Engineer: The target is thioredoxin from Companilactobacillus: MMNVLKNLTTENFSQKNETGINLLSFSKDWCAQCYTQQPILEQAAEKYRERIHFYQINADDNVDLIKKYNVLSAPSLVVEKDGRAVYDVAGFLDQEQLESIIAYYL

The starting antibody Fv, with heavy (HC) and light (LC) chains each numbered sequentially, is: VH: EVQLVESGGGLVQPGGSLRLSCAASGFTIYNLYIHWVRQAPGKGLEWVAVVKLSEGSTNYADSVKGRFTISADTSKNTAYLQMNSLRAEDTAVYYCSRMEGSSKLGLDYWGQGTLVTVSS VL: DIQMTQSPSSLSASVGDRVTITCRASQDIGIALAWYQQKPGKAPKLLIYSASYLQSGVPSRFSGSRSGTDFTLTISSLQPEDFATYYCQQTDFSRRRLTFGQGTKVEIK

Analyst: All structures and binding effects here are computed, not measured.

Engineer: What does HC S102->A do in CDR-H3?

Analyst: Predicted binding is weaker, so the starting design stays. The serine hydrogen-bonds to target S27 and, through its backbone, to D29. Losing the hydroxyl may matter, but the alanine variant cannot be placed reliably on the target.

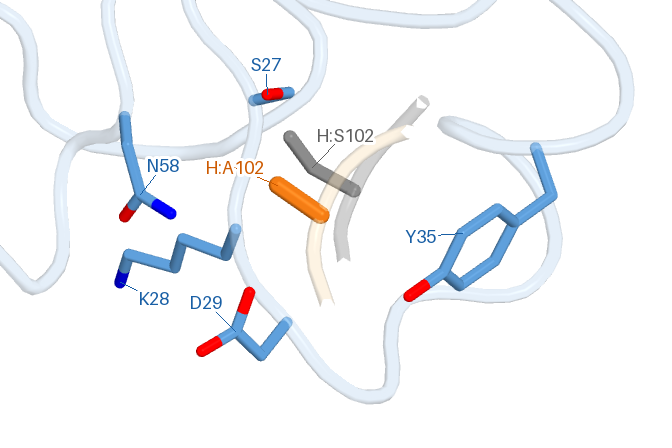
HC S102->A near target S27, D29 and N58, with the old side chain gray, the new one orange and target residues blue. Dashes in these pictures mark polar contacts in a single prediction; the text goes by what most predictions agree on, which may be fewer bonds.

Engineer: How about HC K52->R in CDR-H2 with HC G101->K in CDR-H3?

Analyst: The calculation disfavors the pair, and it is dropped. HC K52 forms salt bridges with target D29 and D61, while the HC G101 backbone hydrogen-bonds to target Y35. Arginine keeps the charge, but the variant's position is too uncertain to show what either new residue does.

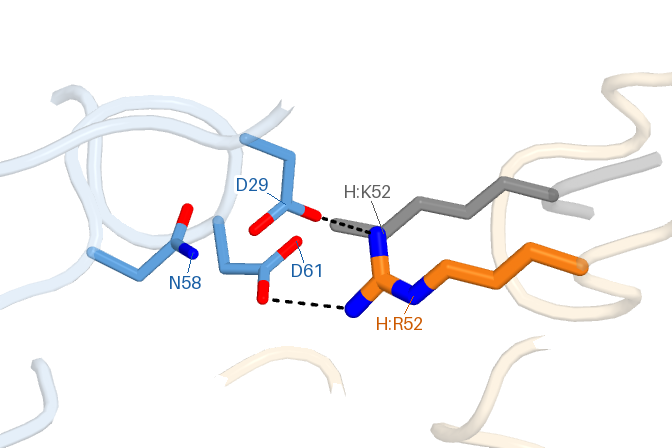
HC K52->R with target D29, N58 and D61.

Engineer: And HC E55->V in CDR-H2 with HC L105->K in CDR-H3?

Analyst: Predicted binding is much stronger, making this the current lead. The glutamate sat close to target D29, D60 and D61, all negative like itself. Neutral valine packs against D60 and plausibly relieves that repulsion. HC K105 gives up leucine's contact with target Y35 and finds no steady partner, but neighboring HC K104 now meets target C34 and Y35 and hydrogen-bonds to the K28 backbone. The gain belongs to the pair.

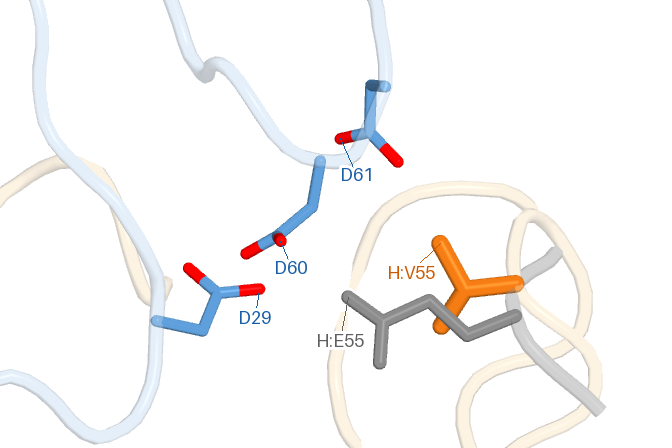
HC E55->V with target D29, D60 and D61.

Engineer: What about HC S54->A in CDR-H2 with LC R96->F in CDR-L3?

Analyst: This is predicted to be very damaging and is not kept. Alanine cannot make serine's hydrogen bond to target D61, and HC K104 loses its hold on target K28 and C34. Phenylalanine lies against target W30 as arginine did, though without the charge. Either change could be responsible.

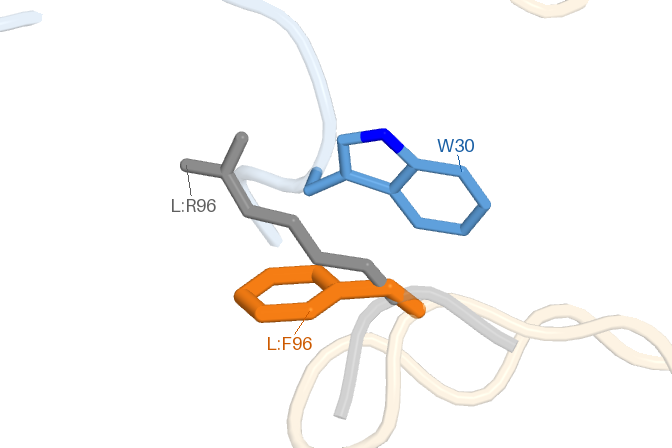
LC R96->F with target W30.

Engineer: Take HC N31->Y in CDR-H1 and HC M99->F in CDR-H3.

Analyst: The calculation favors them, and both join the current lead. Asparagine only grazed target D61, whereas the longer tyrosine packs on it and hydrogen-bonds to E11. HC F99, like the methionine, just brushes target Y35. The added reach may help, despite lost contacts between HC K104 and target Q38 and between LC L98 and target W30.

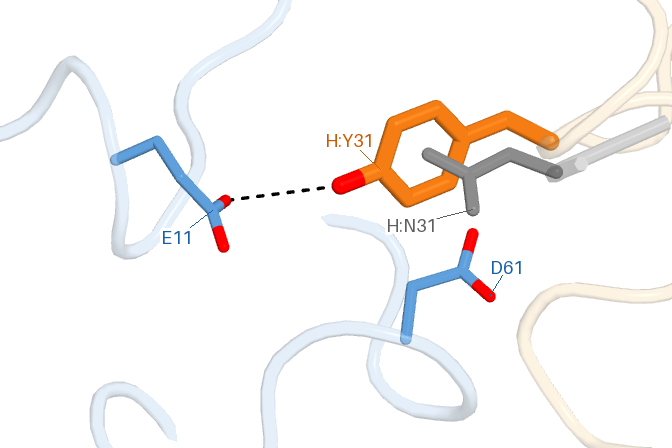
HC N31->Y with target E11 and D61.

Engineer: What happens with HC K52->A alone?

Analyst: Predicted binding weakens, so lysine stays. Both salt bridges to target D29 and D61 disappear, and HC Y31 and S54 also lose D61. New CDR-H3 hydrogen bonds to target Q56 and S27 apparently fail to compensate. The lysine seems to anchor this acidic patch.

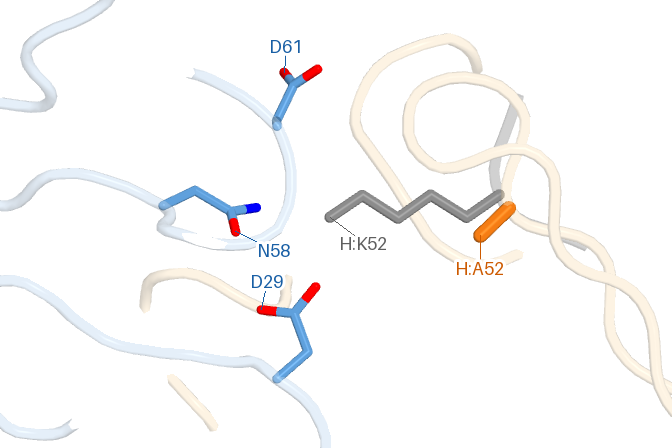
HC K52->A with target D29, N58 and D61.

Engineer: And HC K52->Y with LC T91->Y in CDR-L3?

Analyst: That variant is disfavored by the calculation and set aside. HC Y52 hydrogen-bonds to target N58 and D61, while LC Y91 adds target Y35 to threonine's W30 contact. These neutral contacts may be poor substitutes for the salt bridges, though the LC change could also contribute.

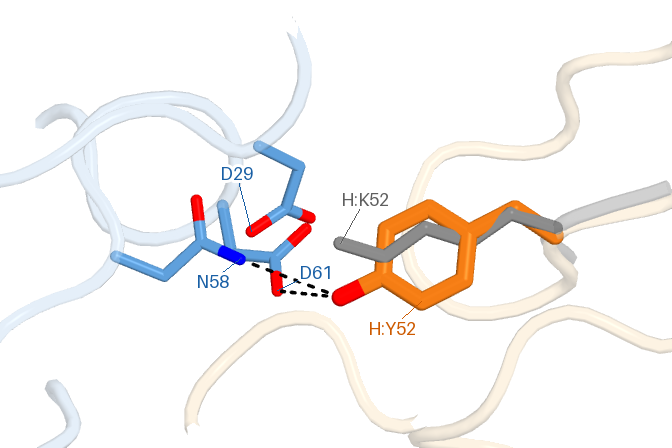
HC K52->Y with target D29, N58 and D61.

Engineer: What does HC G101->P do?

Analyst: It is predicted to be advantageous and enters the current lead. Glycine by now hardly reaches target D29, while proline's ring rests against it, and HC K104 regains target Q38. Hydrogen bonds to target E11, N58 and the K28 backbone are lost, so the benefit may come from closer packing and a stiffer loop.

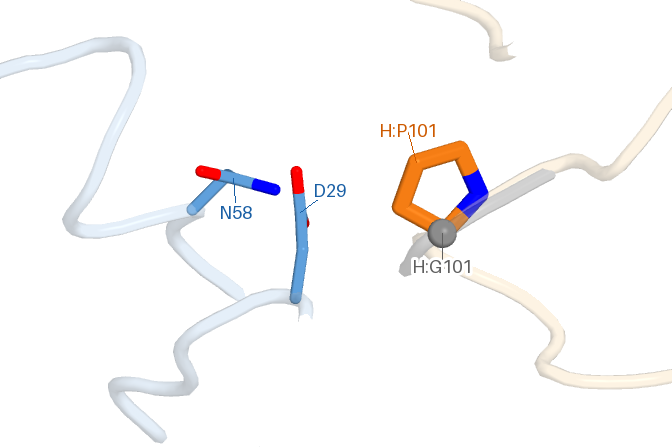
HC G101->P with target D29 and N58.

Engineer: How do LC I31->T in CDR-L1 and LC R97->W in CDR-L3 fare?

Analyst: Predicted binding is far weaker, and neither is retained. Isoleucine packed on target Y35 and T36 in a helix, while arginine only skimmed W30. Threonine offers less nonpolar surface and tryptophan adds bulk, but without a dependable modelled arrangement the cause stays open.

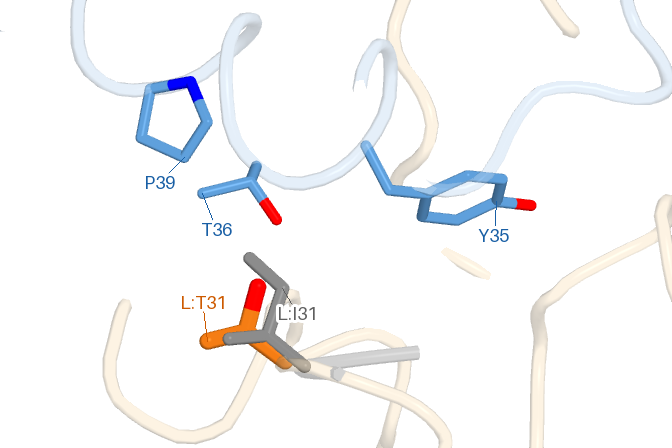
LC I31->T with target Y35, T36 and P39.

Engineer: What about HC S102->G?

Analyst: It is predicted to be tolerated, with no clear gain, so serine remains. In the current lead this residue hydrogen-bonds to target Q38 through its backbone. Glycine keeps that bond and adds one to Q56. Unlike in the starting design, the side chain has no evident bonding role.

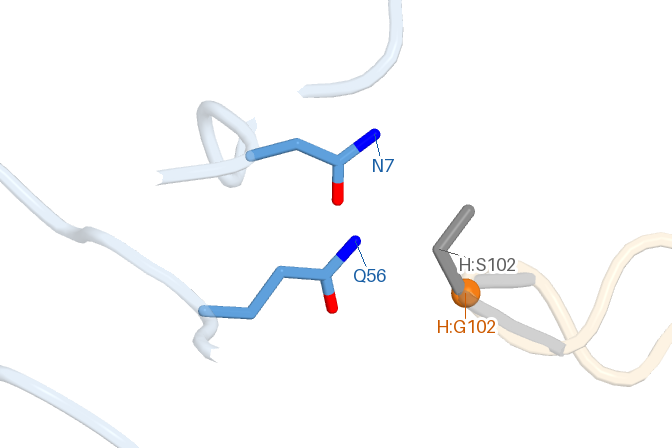
HC S102->G with target N7 and Q56.

Engineer: And HC Y31->W with LC Y53->F in CDR-L2?

Analyst: Predicted binding is about the same, and the current lead stands. Tryptophan covers target D61 as tyrosine did, and phenylalanine preserves the contact with target P39. Both contacts involve packing, so the hydroxyls appear dispensable.

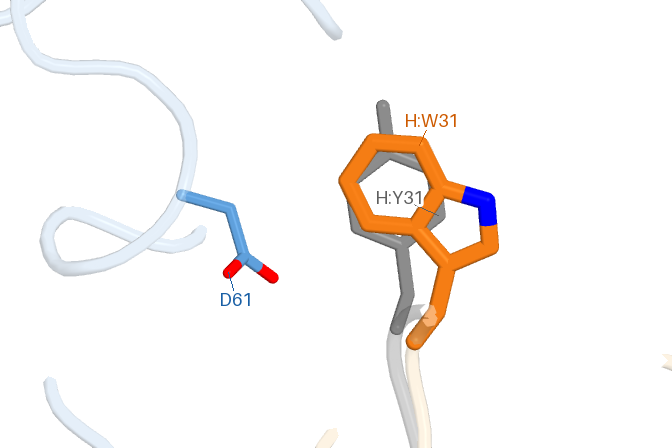
HC Y31->W with target D61.

Engineer: What does HC S103->G do in CDR-H3?

Analyst: The calculation is essentially indifferent, so it is not adopted. Serine only grazes target Q38, and glycine grazes Q38 and E42, suggesting a peripheral position. HC K104 loses its Q38 contact at no apparent cost.

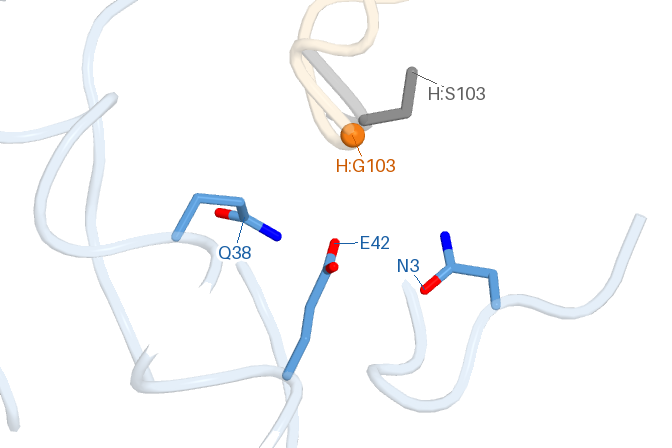
HC S103->G with target N3, Q38 and E42.

Engineer: Consider HC S102->P with LC I31->L.

Analyst: The pair is predicted to be damaging and is left out. Proline keeps the backbone bond to target Q38 and adds packing on N7. Leucine holds target T36 but loses Y35, perhaps because it branches differently from isoleucine. That loss or proline's backbone constraint could explain the result.

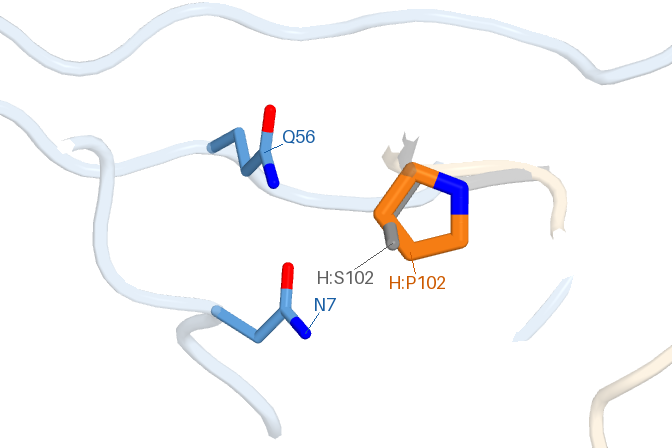
HC S102->P with target N7 and Q56.

Engineer: How about HC F99->L with HC K104->L?

Analyst: The calculation strongly disfavors this, so both originals stay. HC F99 packs on target Y35 in the current lead, and leucine scarcely reaches it. HC L104 keeps target C34 and Y35 but loses Q38, and HC P101 comes off target D29. The shorter side chains may loosen the loop's fit, and a positive charge is gone too.

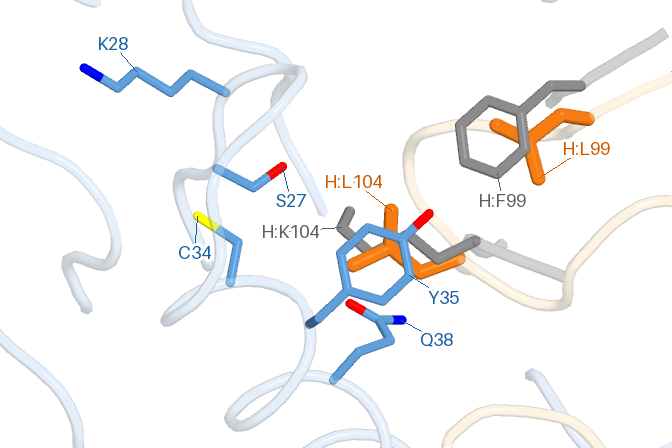
HC K104->L and HC F99->L with target S27, K28, C34, Y35 and Q38.

Engineer: And LC F93->P in CDR-L3?

Analyst: Predicted binding falls sharply, and phenylalanine is kept. Its ring spans target W30, C31, A32 and Y35. Proline touches D29, W30 and Y35 but loses C31 and A32. New HC hydrogen bonds to target E11 and N7 do not rescue the variant, suggesting that broad aromatic coverage matters here, though proline may also distort the loop.

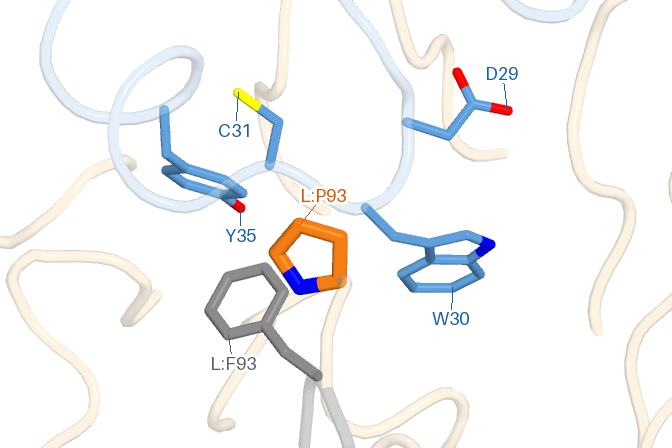
LC F93->P with target D29, W30, C31 and Y35, the old binder laid onto the new pose.

Engineer: What about HC Y31->T with HC S103->T?

Analyst: Predicted binding hardly moves, leaving the current lead in place. HC T31 only brushes target D61, where tyrosine packed, and HC T103 loses serine's faint contact with target Q38. An aromatic at HC position 31 therefore looks optional, which cautions against crediting tyrosine alone for the earlier gain.

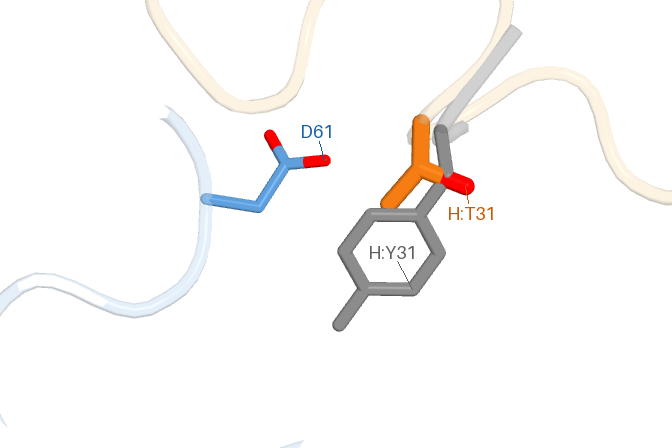
HC Y31->T with target D61.

Engineer: Which design is best overall?

Analyst: The one carrying HC N31->Y, E55->V, M99->F, G101->P and L105->K, with its LC unchanged. Its modelled interface is confident, and predicted binding is much stronger than at the start. Its sequence is: VH: EVQLVESGGGLVQPGGSLRLSCAASGFTIYYLYIHWVRQAPGKGLEWVAVVKLSVGSTNYADSVKGRFTISADTSKNTAYLQMNSLRAEDTAVYYCSRFEPSSKKGLDYWGQGTLVTVSS VL: DIQMTQSPSSLSASVGDRVTITCRASQDIGIALAWYQQKPGKAPKLLIYSASYLQSGVPSRFSGSRSGTDFTLTISSLQPEDFATYYCQQTDFSRRRLTFGQGTKVEIK

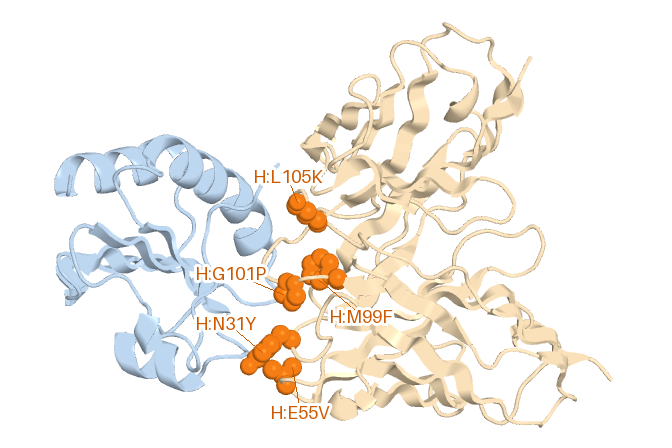
The whole final complex, with the target pale blue, the binder pale orange and side chains that differ from the start as orange spheres.

Engineer: What does this target want from a binder?

Analyst: At the acidic loop residues D29, D60 and D61, the predictions favor a positive HC K52 and a compact proline at HC position 101. Neutral HC V55 and hydrogen-bonding HC S54 also suit the patch, although both were changed only in pairs.

On the target surface from W30 to Y35, they favor the broad aromatic ring of LC F93. HC Y33, never varied, and LC T91 and R96 also contact W30. Along the target helix, HC F99, the long HC K104 and the branched LC I31 meet Y35, with support again from paired changes. HC positions 31 and 103 and LC position 53 accept the alternatives tried, and HC position 102 accepts glycine.

The predictions argue against placing negative charge beside the aspartates, removing the lysine that bridges them, or reducing the packing around target W30 and Y35.